Biochemist: The target is the molecular chaperone Hsp90: MTAEKKNELVQAVLDAPSACPEFKECAKAYLEANEADKAEKAKILIAEAKEDISPIDGTIEFFASDMGKSFFGEEIAAQKLAHAKEIKAQGALYCDCPGCTAAKALIDNEEEFLA

The starting nanobody, numbered sequentially like the target, is: QVQLQESGGGLVQAGGSLRLSCAASGSTSRIKAMGWYRQAPGKEREFVAGIYSYGRIIYADSVKGRFTISRDNAKNTVYLQMNSLKPEDTAVYYCAVSLRRGHFYGFTVPSGVDYWGQGTQVTVSS

Predicted complex (target, then binder):
Amino acid sequence: MTAEKKNELVQAVLDAPSACPEFKECAKAYLEANEADKAEKAKILIAEAKEDISPIDGTIEFFASDMGKSFFGEEIAAQKLAHAKEIKAQGALYCDCPGCTAAKALIDNEEEFLA
Amino acid sequence: QVQLQESGGGLVQAGGSLRLSCAASGSTSRIKAMGWYRQAPGKEREFVAGIYSYGRIIYADSVKGRFTISRDNAKNTVYLQMNSLKPEDTAVYYCAVSLRRGHFYGFTVPSGVDYWGQGTQVTVSS
Repeated sequence: MTAEKKNELVQAVLDAPSACPEFKECAKAYLEANEADKAEKAKILIAEAKEDISPIDGTIEFFASDMGKSFFGEEIAAQKLAHAKEIKAQGALYCDCPGCTAAKALIDNEEEFLA
Repeated sequence: QVQLQESGGGLVQAGGSLRLSCAASGSTSRIKAMGWYRQAPGKEREFVAGIYSYGRIIYADSVKGRFTISRDNAKNTVYLQMNSLKPEDTAVYYCAVSLRRGHFYGFTVPSGVDYWGQGTQVTVSS
């Protein structure tokens, strides 16, 4: 994996509105690190991605809940619930929001990313 | 393994106040969220309030403006200040902890909780 591709994967975390501040801090630390420190920052970032990624059943439960309706309104919550059920039926294990998509891309490419 | 110790429940008249505490012990370095759920008789366990390790706080609509959650990170302890209590606040209150953040909303549903306290009874009399 090229350094440019690695930086693209990490930049996707910073660009994701749904990524939490700690995930973004790890991503920033990687991009700002000198070459001597990047390997350690990469390991920290991968560990964070594994902690932040959301299982699809939790996403379904939330958008079906009163809290999901409170945050997004009934119409948007119903749309997101239907989408989450659809991708689960297609085999998705995780939510596909920008933050989870960025986390999954790092996790799925962990070996090449750390190489 | 995280152990949770709740305290502060009891009987109070409507309009009164209580302060709940929950101290976490054991493998606490990975705690990403702490908070409170409650379960009234015959009802499902429902989210009350949560605080994430990065400082975000979420309240259920039914308690906004009346309840305040806070956290002492050094003690791994979360507090729930409950003011202007109503009879409908009567429930067993459970401390809840998650070791995963997920989305900011993940802790607001039971599947986002990794450890539960034993519960403390809060009874609000008219």

Structural biologist: All structures and binding changes here are computational predictions, not experimental observations.

Biochemist: What does Y54W+V109I do to the nanobody?

Structural biologist: Y54 rests on the target's C20 and P21, V109 on its E61 and F62. The pair ties in silico, so the start remains our baseline. I109 adds target G58, but W54 loses C20 and binder R30 loses a salt bridge, so gains and losses may cancel.

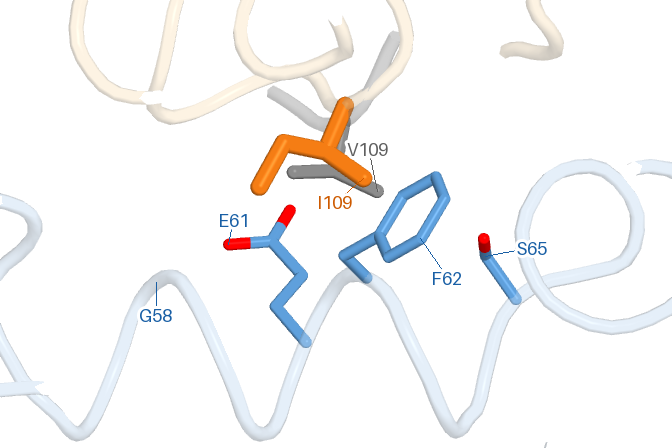
V109I is shown near target G58, E61 and F62, with the old side chain gray, the new orange and the target blue. Each close-up shows one of several predicted models, with close polar atoms joined by dashes; only those that persist from model to model count as bonds in the text.

Biochemist: And L99R+R101N?

Structural biologist: L99 grazes target E51; R101 touches C20 and forms salt bridges with E22, E48 and D52. This step outperforms in silico and becomes the baseline. R99 stays peripheral, while N101 hydrogen-bonds to E22 and E48. Binder K32 now pairs with both acids, perhaps given room by the shorter side chain.

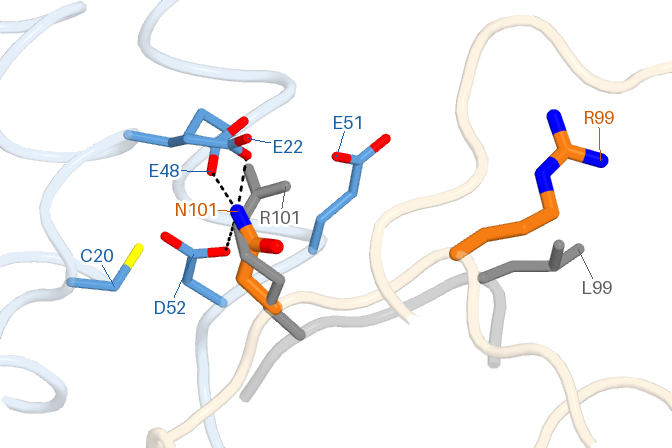
L99R+R101N appears beside target E22, E48, E51 and D52.

Biochemist: What about Y54V+N101Y+Y105N?

Structural biologist: Y54 touches target P21, N101 holds E22 and E48, and Y105 meets F62 and F71. The trio underperforms in silico. V54 shifts to E22, Y101 trades its hydrogen bonds for a backbone bond to D52, and binder N105 and I58 lose F71. Thinner hydrophobic packing may contribute.

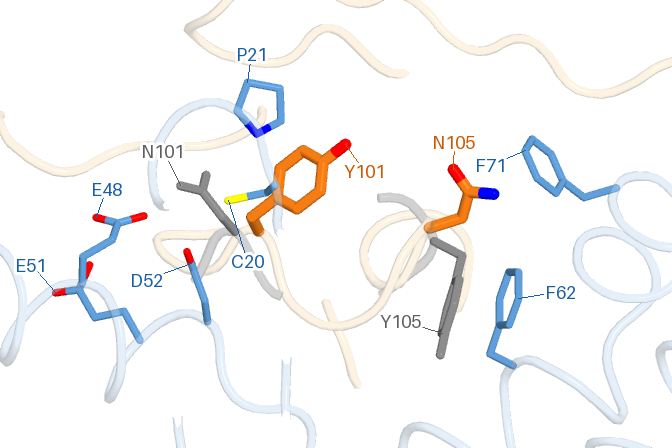
N101Y+Y105N is drawn with target C20, D52, F62 and F71.

Biochemist: How does G102F+S111D fare?

Structural biologist: G102 skims target C20, E51 and D52; S111 hydrogen-bonds to E61. In silico, it underperforms heavily. F102 reaches target I53 and S54, but D111 puts negative charge beside E61, probably repelling it, and binder K32 loses E22.

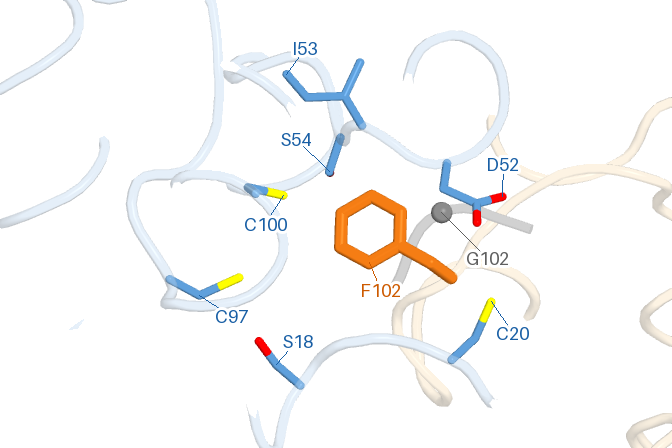
G102F is shown among target D52, I53 and S54.

Biochemist: And Y59L+R99H+P110V+S111F?

Structural biologist: Y59, R99 and P110 brush target M67, E51 and E61, respectively, and S111 bonds to E61. The variant greatly underperforms in silico, with no reliable binding pose. Phenylalanine cannot replace serine's hydroxyl, but the cause stays uncertain.

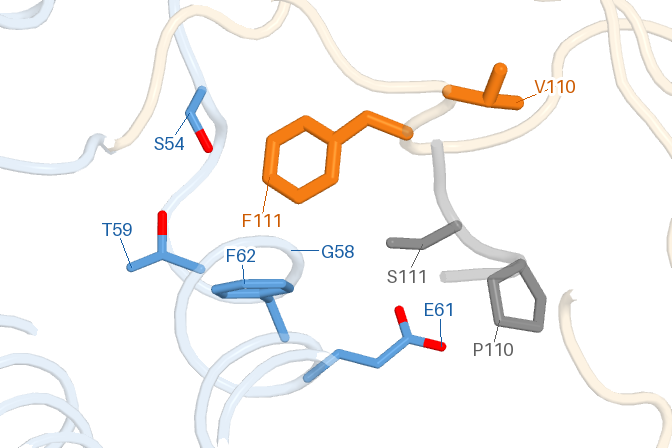
P110V+S111F is overlaid on the earlier pose near target E61 and F62.

Biochemist: What happens with R30V+V109P?

Structural biologist: R30 pairs with target E51, and V109 lies against E61 and F62. This falls far below the baseline in silico and cannot be placed confidently. Lost charge or a proline-constrained loop could be responsible.

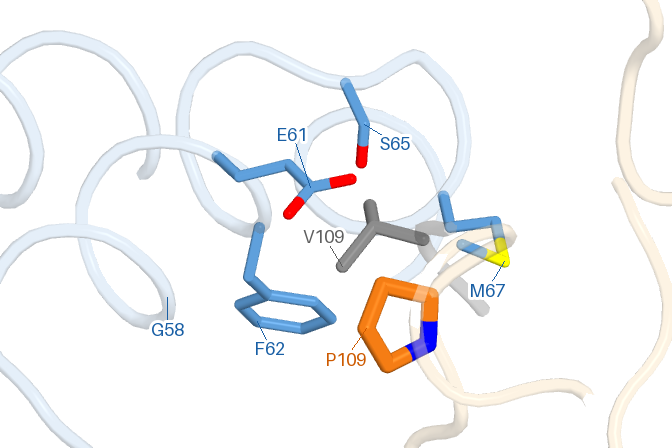
V109P appears with target E61 and F62.

Biochemist: What about S53R+H103S+F104Q?

Structural biologist: S53 hydrogen-bonds to target E22, H103 lies on C95, C97 and C100, and F104 touches F71. The combination outperforms in silico and is carried forward. R53 forms a salt bridge with E22, S103 bonds backbone to backbone with target D52, and Q104 bonds to the backbone of target S18. These polar links may outweigh the lost ring packing.

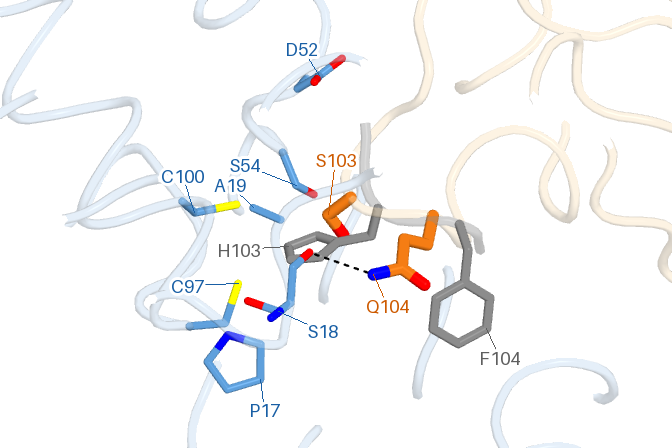
H103S+F104Q is shown near target S18, D52, C97 and C100.

Biochemist: And R53Y+Y54H+I58V+S111A?

Structural biologist: R53 pairs with target E22, Y54 covers P21 and E22, I58 meets F71, and S111 bonds to E61. This step underperforms sharply in silico. No dependable pose emerges, possibly because several anchors change together.

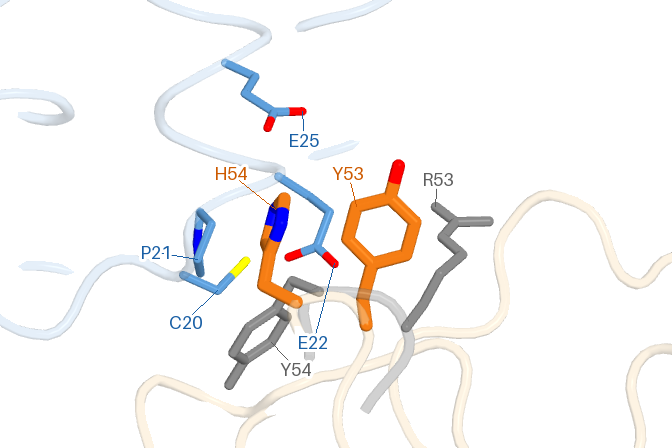
R53Y+Y54H is drawn beside target P21 and E22.

Biochemist: How about Y54W+N101S?

Structural biologist: Y54 covers target P21 and E22; N101 touches C20 and hydrogen-bonds to E22 and D52. The pair outperforms in silico, giving a new baseline. W54 adds C20, while S101 keeps C20 and D52 and bonds backbone to backbone with E51. The fit may be closer, though neither swap is tested alone.

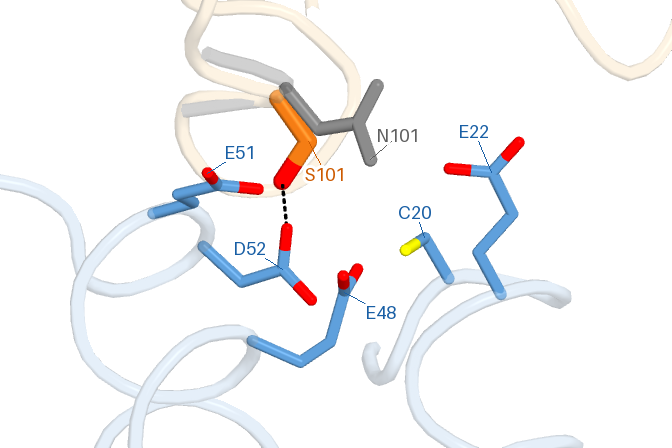
N101S appears among target C20, E51 and D52.

Biochemist: What does Y59F+R100Y+Y105W+P110L do?

Structural biologist: Y59 and P110 graze target M67 and E61; R100 rests on E51, Y105 on F62 and F71. It comes out about level in silico, so the baseline stays. W105 spreads onto target S54, G58 and T59, and L110's backbone bonds to E61. The contacts don't explain why no gain follows.

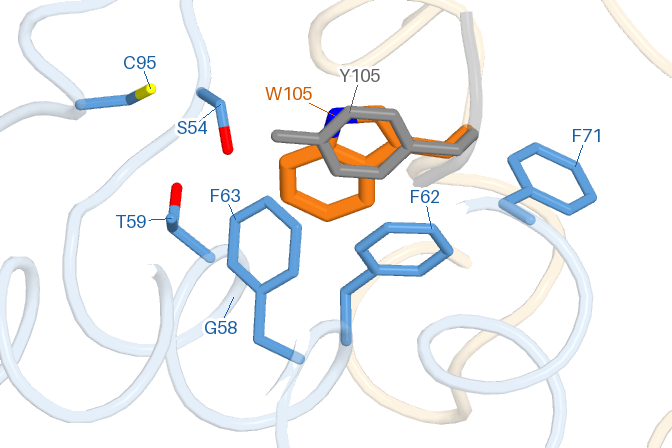
Y105W is shown with target S54, G58, T59, F62 and F71.

Biochemist: And R53H+R56V+S101D?

Structural biologist: R53 pairs with target E22, R56 skims F71, and S101 bonds to E51 and D52. In silico, the trio underperforms by a wide margin. H53 loses the salt bridge, V56 has no lasting contact, and D101 hardly engages, plausibly repelled by the acids.

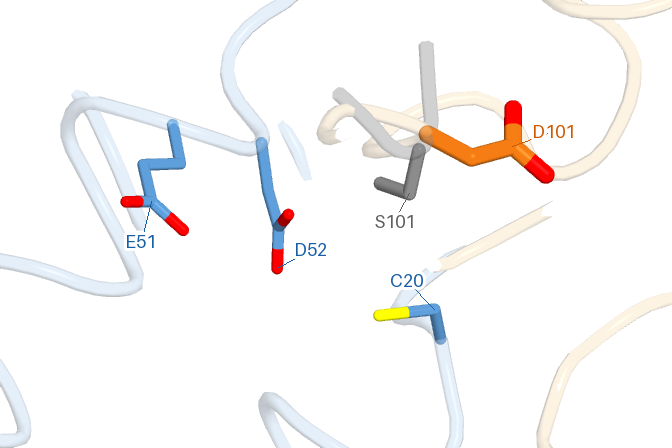
S101D is drawn near target C20, E51 and D52.

Biochemist: What about R30N+G102D+Y105V?

Structural biologist: R30 pairs with target E51, G102 brushes E51, D52 and S54, and Y105 meets F62 and F71. This underperforms in silico. V105 keeps both partners, but N30 loses the salt bridge and D102 settles against S54. A more negative binder probably suits this acidic surface poorly.

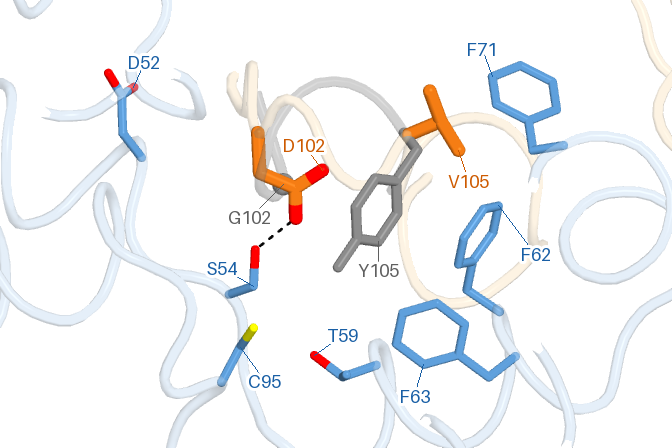
G102D+Y105V appears with target D52, S54, F62 and F71.

Biochemist: And R56F+G102L+Y105R?

Structural biologist: R56 skims target F71, G102 lies lightly by E51, D52 and S54, and Y105 touches F62 and F71. The step underperforms severely in silico. F56 makes no stable contact, R105 keeps only F62, and L102 presses against target F23, D52, I53 and C100. Bulk there may displace the loop, since binder Q104 loses its bond to S18.

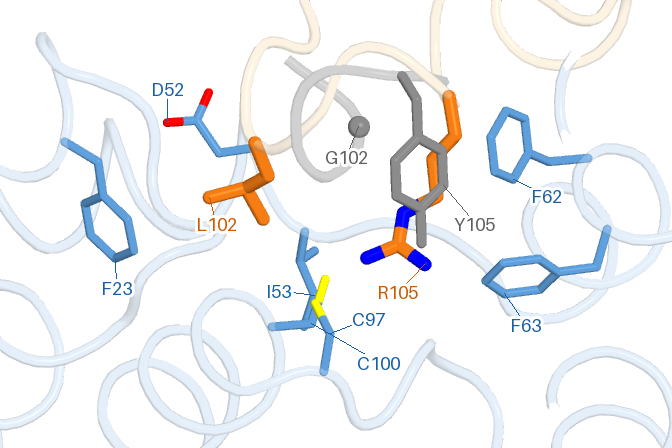
G102L+Y105R is shown near target F23, I53 and F62, with the old binder overlaid on the new pose.

Biochemist: How does K32A+T108S fare?

Structural biologist: K32 forms salt bridges with target E22, E48 and E51; T108 touches M67. It drops far behind in silico. S108 retains M67 whereas A32 holds nothing, so losing lysine's charge is the likelier cause.

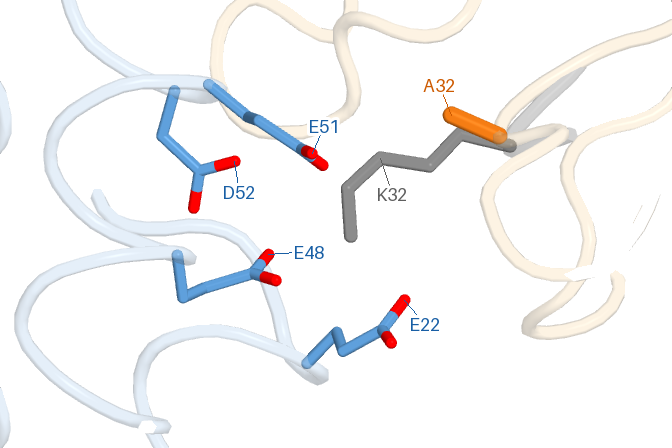
K32A is drawn with target E22, E48, E51 and D52.

Biochemist: What about R99L+Y105R+F107I+V109I?

Structural biologist: R99 grazes target E51, Y105 meets F62 and F71, F107 has no stable partner, and V109 touches E61 and F62. These swaps outperform in silico and enter the baseline. L99 and I107 remain peripheral, R105 keeps only F62, and I109 adds G58. That packing may help, but it also appeared in the opening tie, so the contacts leave the gain unexplained.

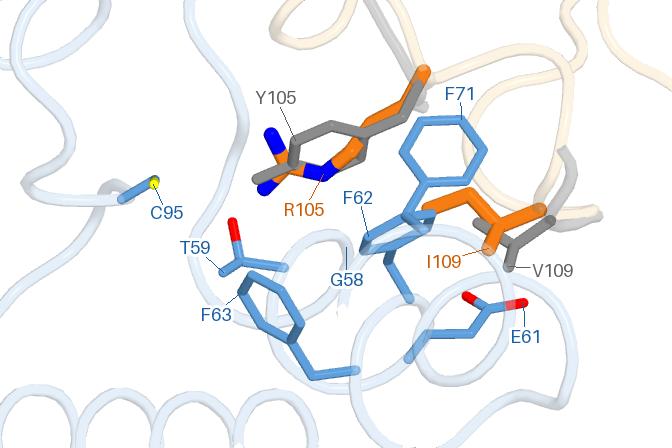
Y105R+V109I appears beside target G58, E61, F62 and F71.

Biochemist: And R53K+R56P+L99R?

Structural biologist: R53 pairs with target E22, while R56 and L99 brush F71 and E51. The variant underperforms greatly in silico. K53 keeps the salt bridge and R99 gains one with E51, but P56 has no steady partner and binder S101 loses its backbone bond to E51. Proline may distort CDR2, though that isn't isolated.

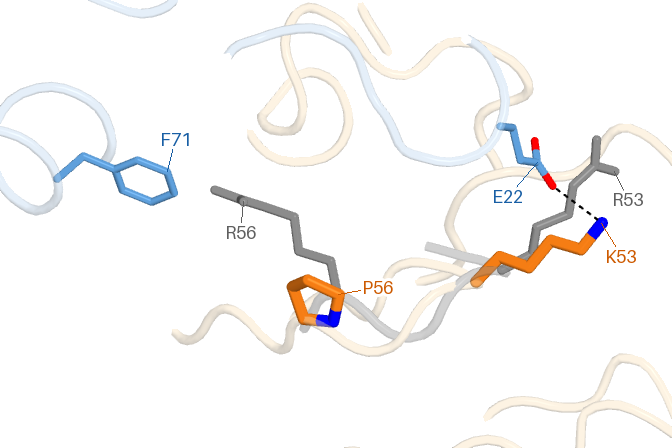
R53K+R56P is shown with target E22 and F71.

Biochemist: What does R53E+Y59G+I109M do?

Structural biologist: R53 holds target E22, Y59 skims M67, and I109 covers G58, E61 and F62. In silico, it underperforms steeply, leaving no trustworthy pose. E53 might repel E22, and glycine might loosen the binder's fold.

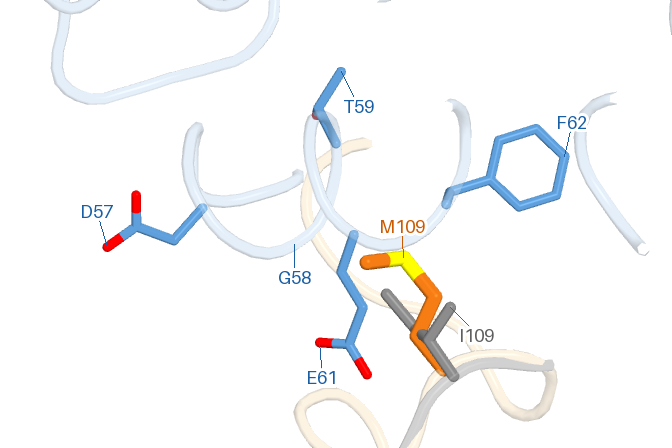
I109M is overlaid on the earlier pose near target G58, E61 and F62.

Biochemist: And R53T+R56N?

Structural biologist: R53 pairs with target E22, and R56 grazes F71. This step underperforms in silico. T53 offers E22 only a hydrogen bond and N56 makes no lasting contact, again suggesting that positive charge matters here.

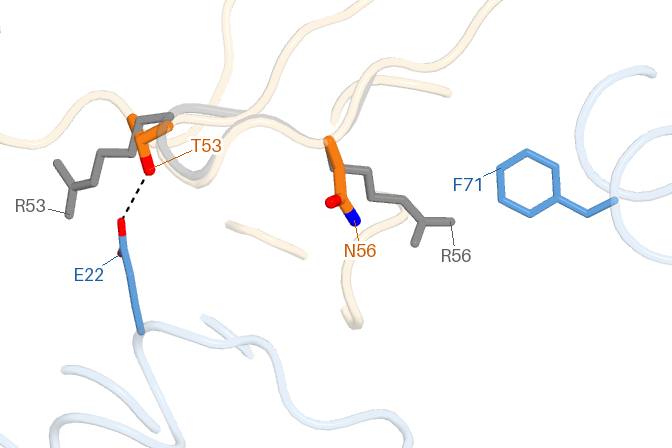
R53T+R56N is drawn beside target E22 and F71.

Biochemist: Which design comes out best?

Structural biologist: The one carrying S53R+Y54W+R101S+H103S+F104Q+Y105R+F107I+V109I, with position 99 back to leucine. It far outperforms the start in silico, with a confidently predicted interface: QVQLQESGGGLVQAGGSLRLSCAASGSTSRIKAMGWYRQAPGKEREFVAGIYRWGRIIYADSVKGRFTISRDNAKNTVYLQMNSLKPEDTAVYYCAVSLRSGSQRGITIPSGVDYWGQGTQVTVSS

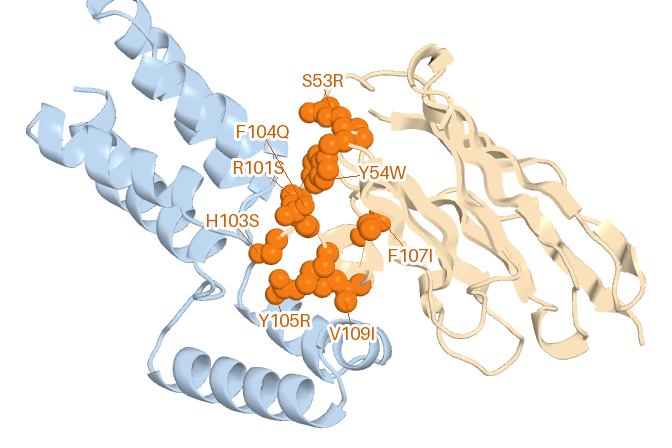
The final complex shows the target in pale blue, the binder in pale orange and the changed side chains as orange spheres.

Biochemist: So what does this target want from a binder?

Structural biologist: The swaps came in groups, so individual roles are inferred. The predictions favor positive side chains at binder K32, facing target E22, E48 and D52, and at R53, facing E22. They favor small residues at binder 101 to 103, where the serines bond backbone to backbone with target E51 and D52.

Hydrophobic packing surrounds these links: binder W54 on target C20 and P21, I58 on F71, F47 and T108 on M67, and I109 on G58 and F62. Binder S111 and D61 supply hydrogen bonds to target E61 and S70, respectively, while binder 105 need not be aromatic.

The predictions disfavor removing the charge at binder 32 or 53, placing acids at 53, 101, 102 or 111, enlarging G102, losing the S111 hydroxyl, and introducing proline at 56 or 109.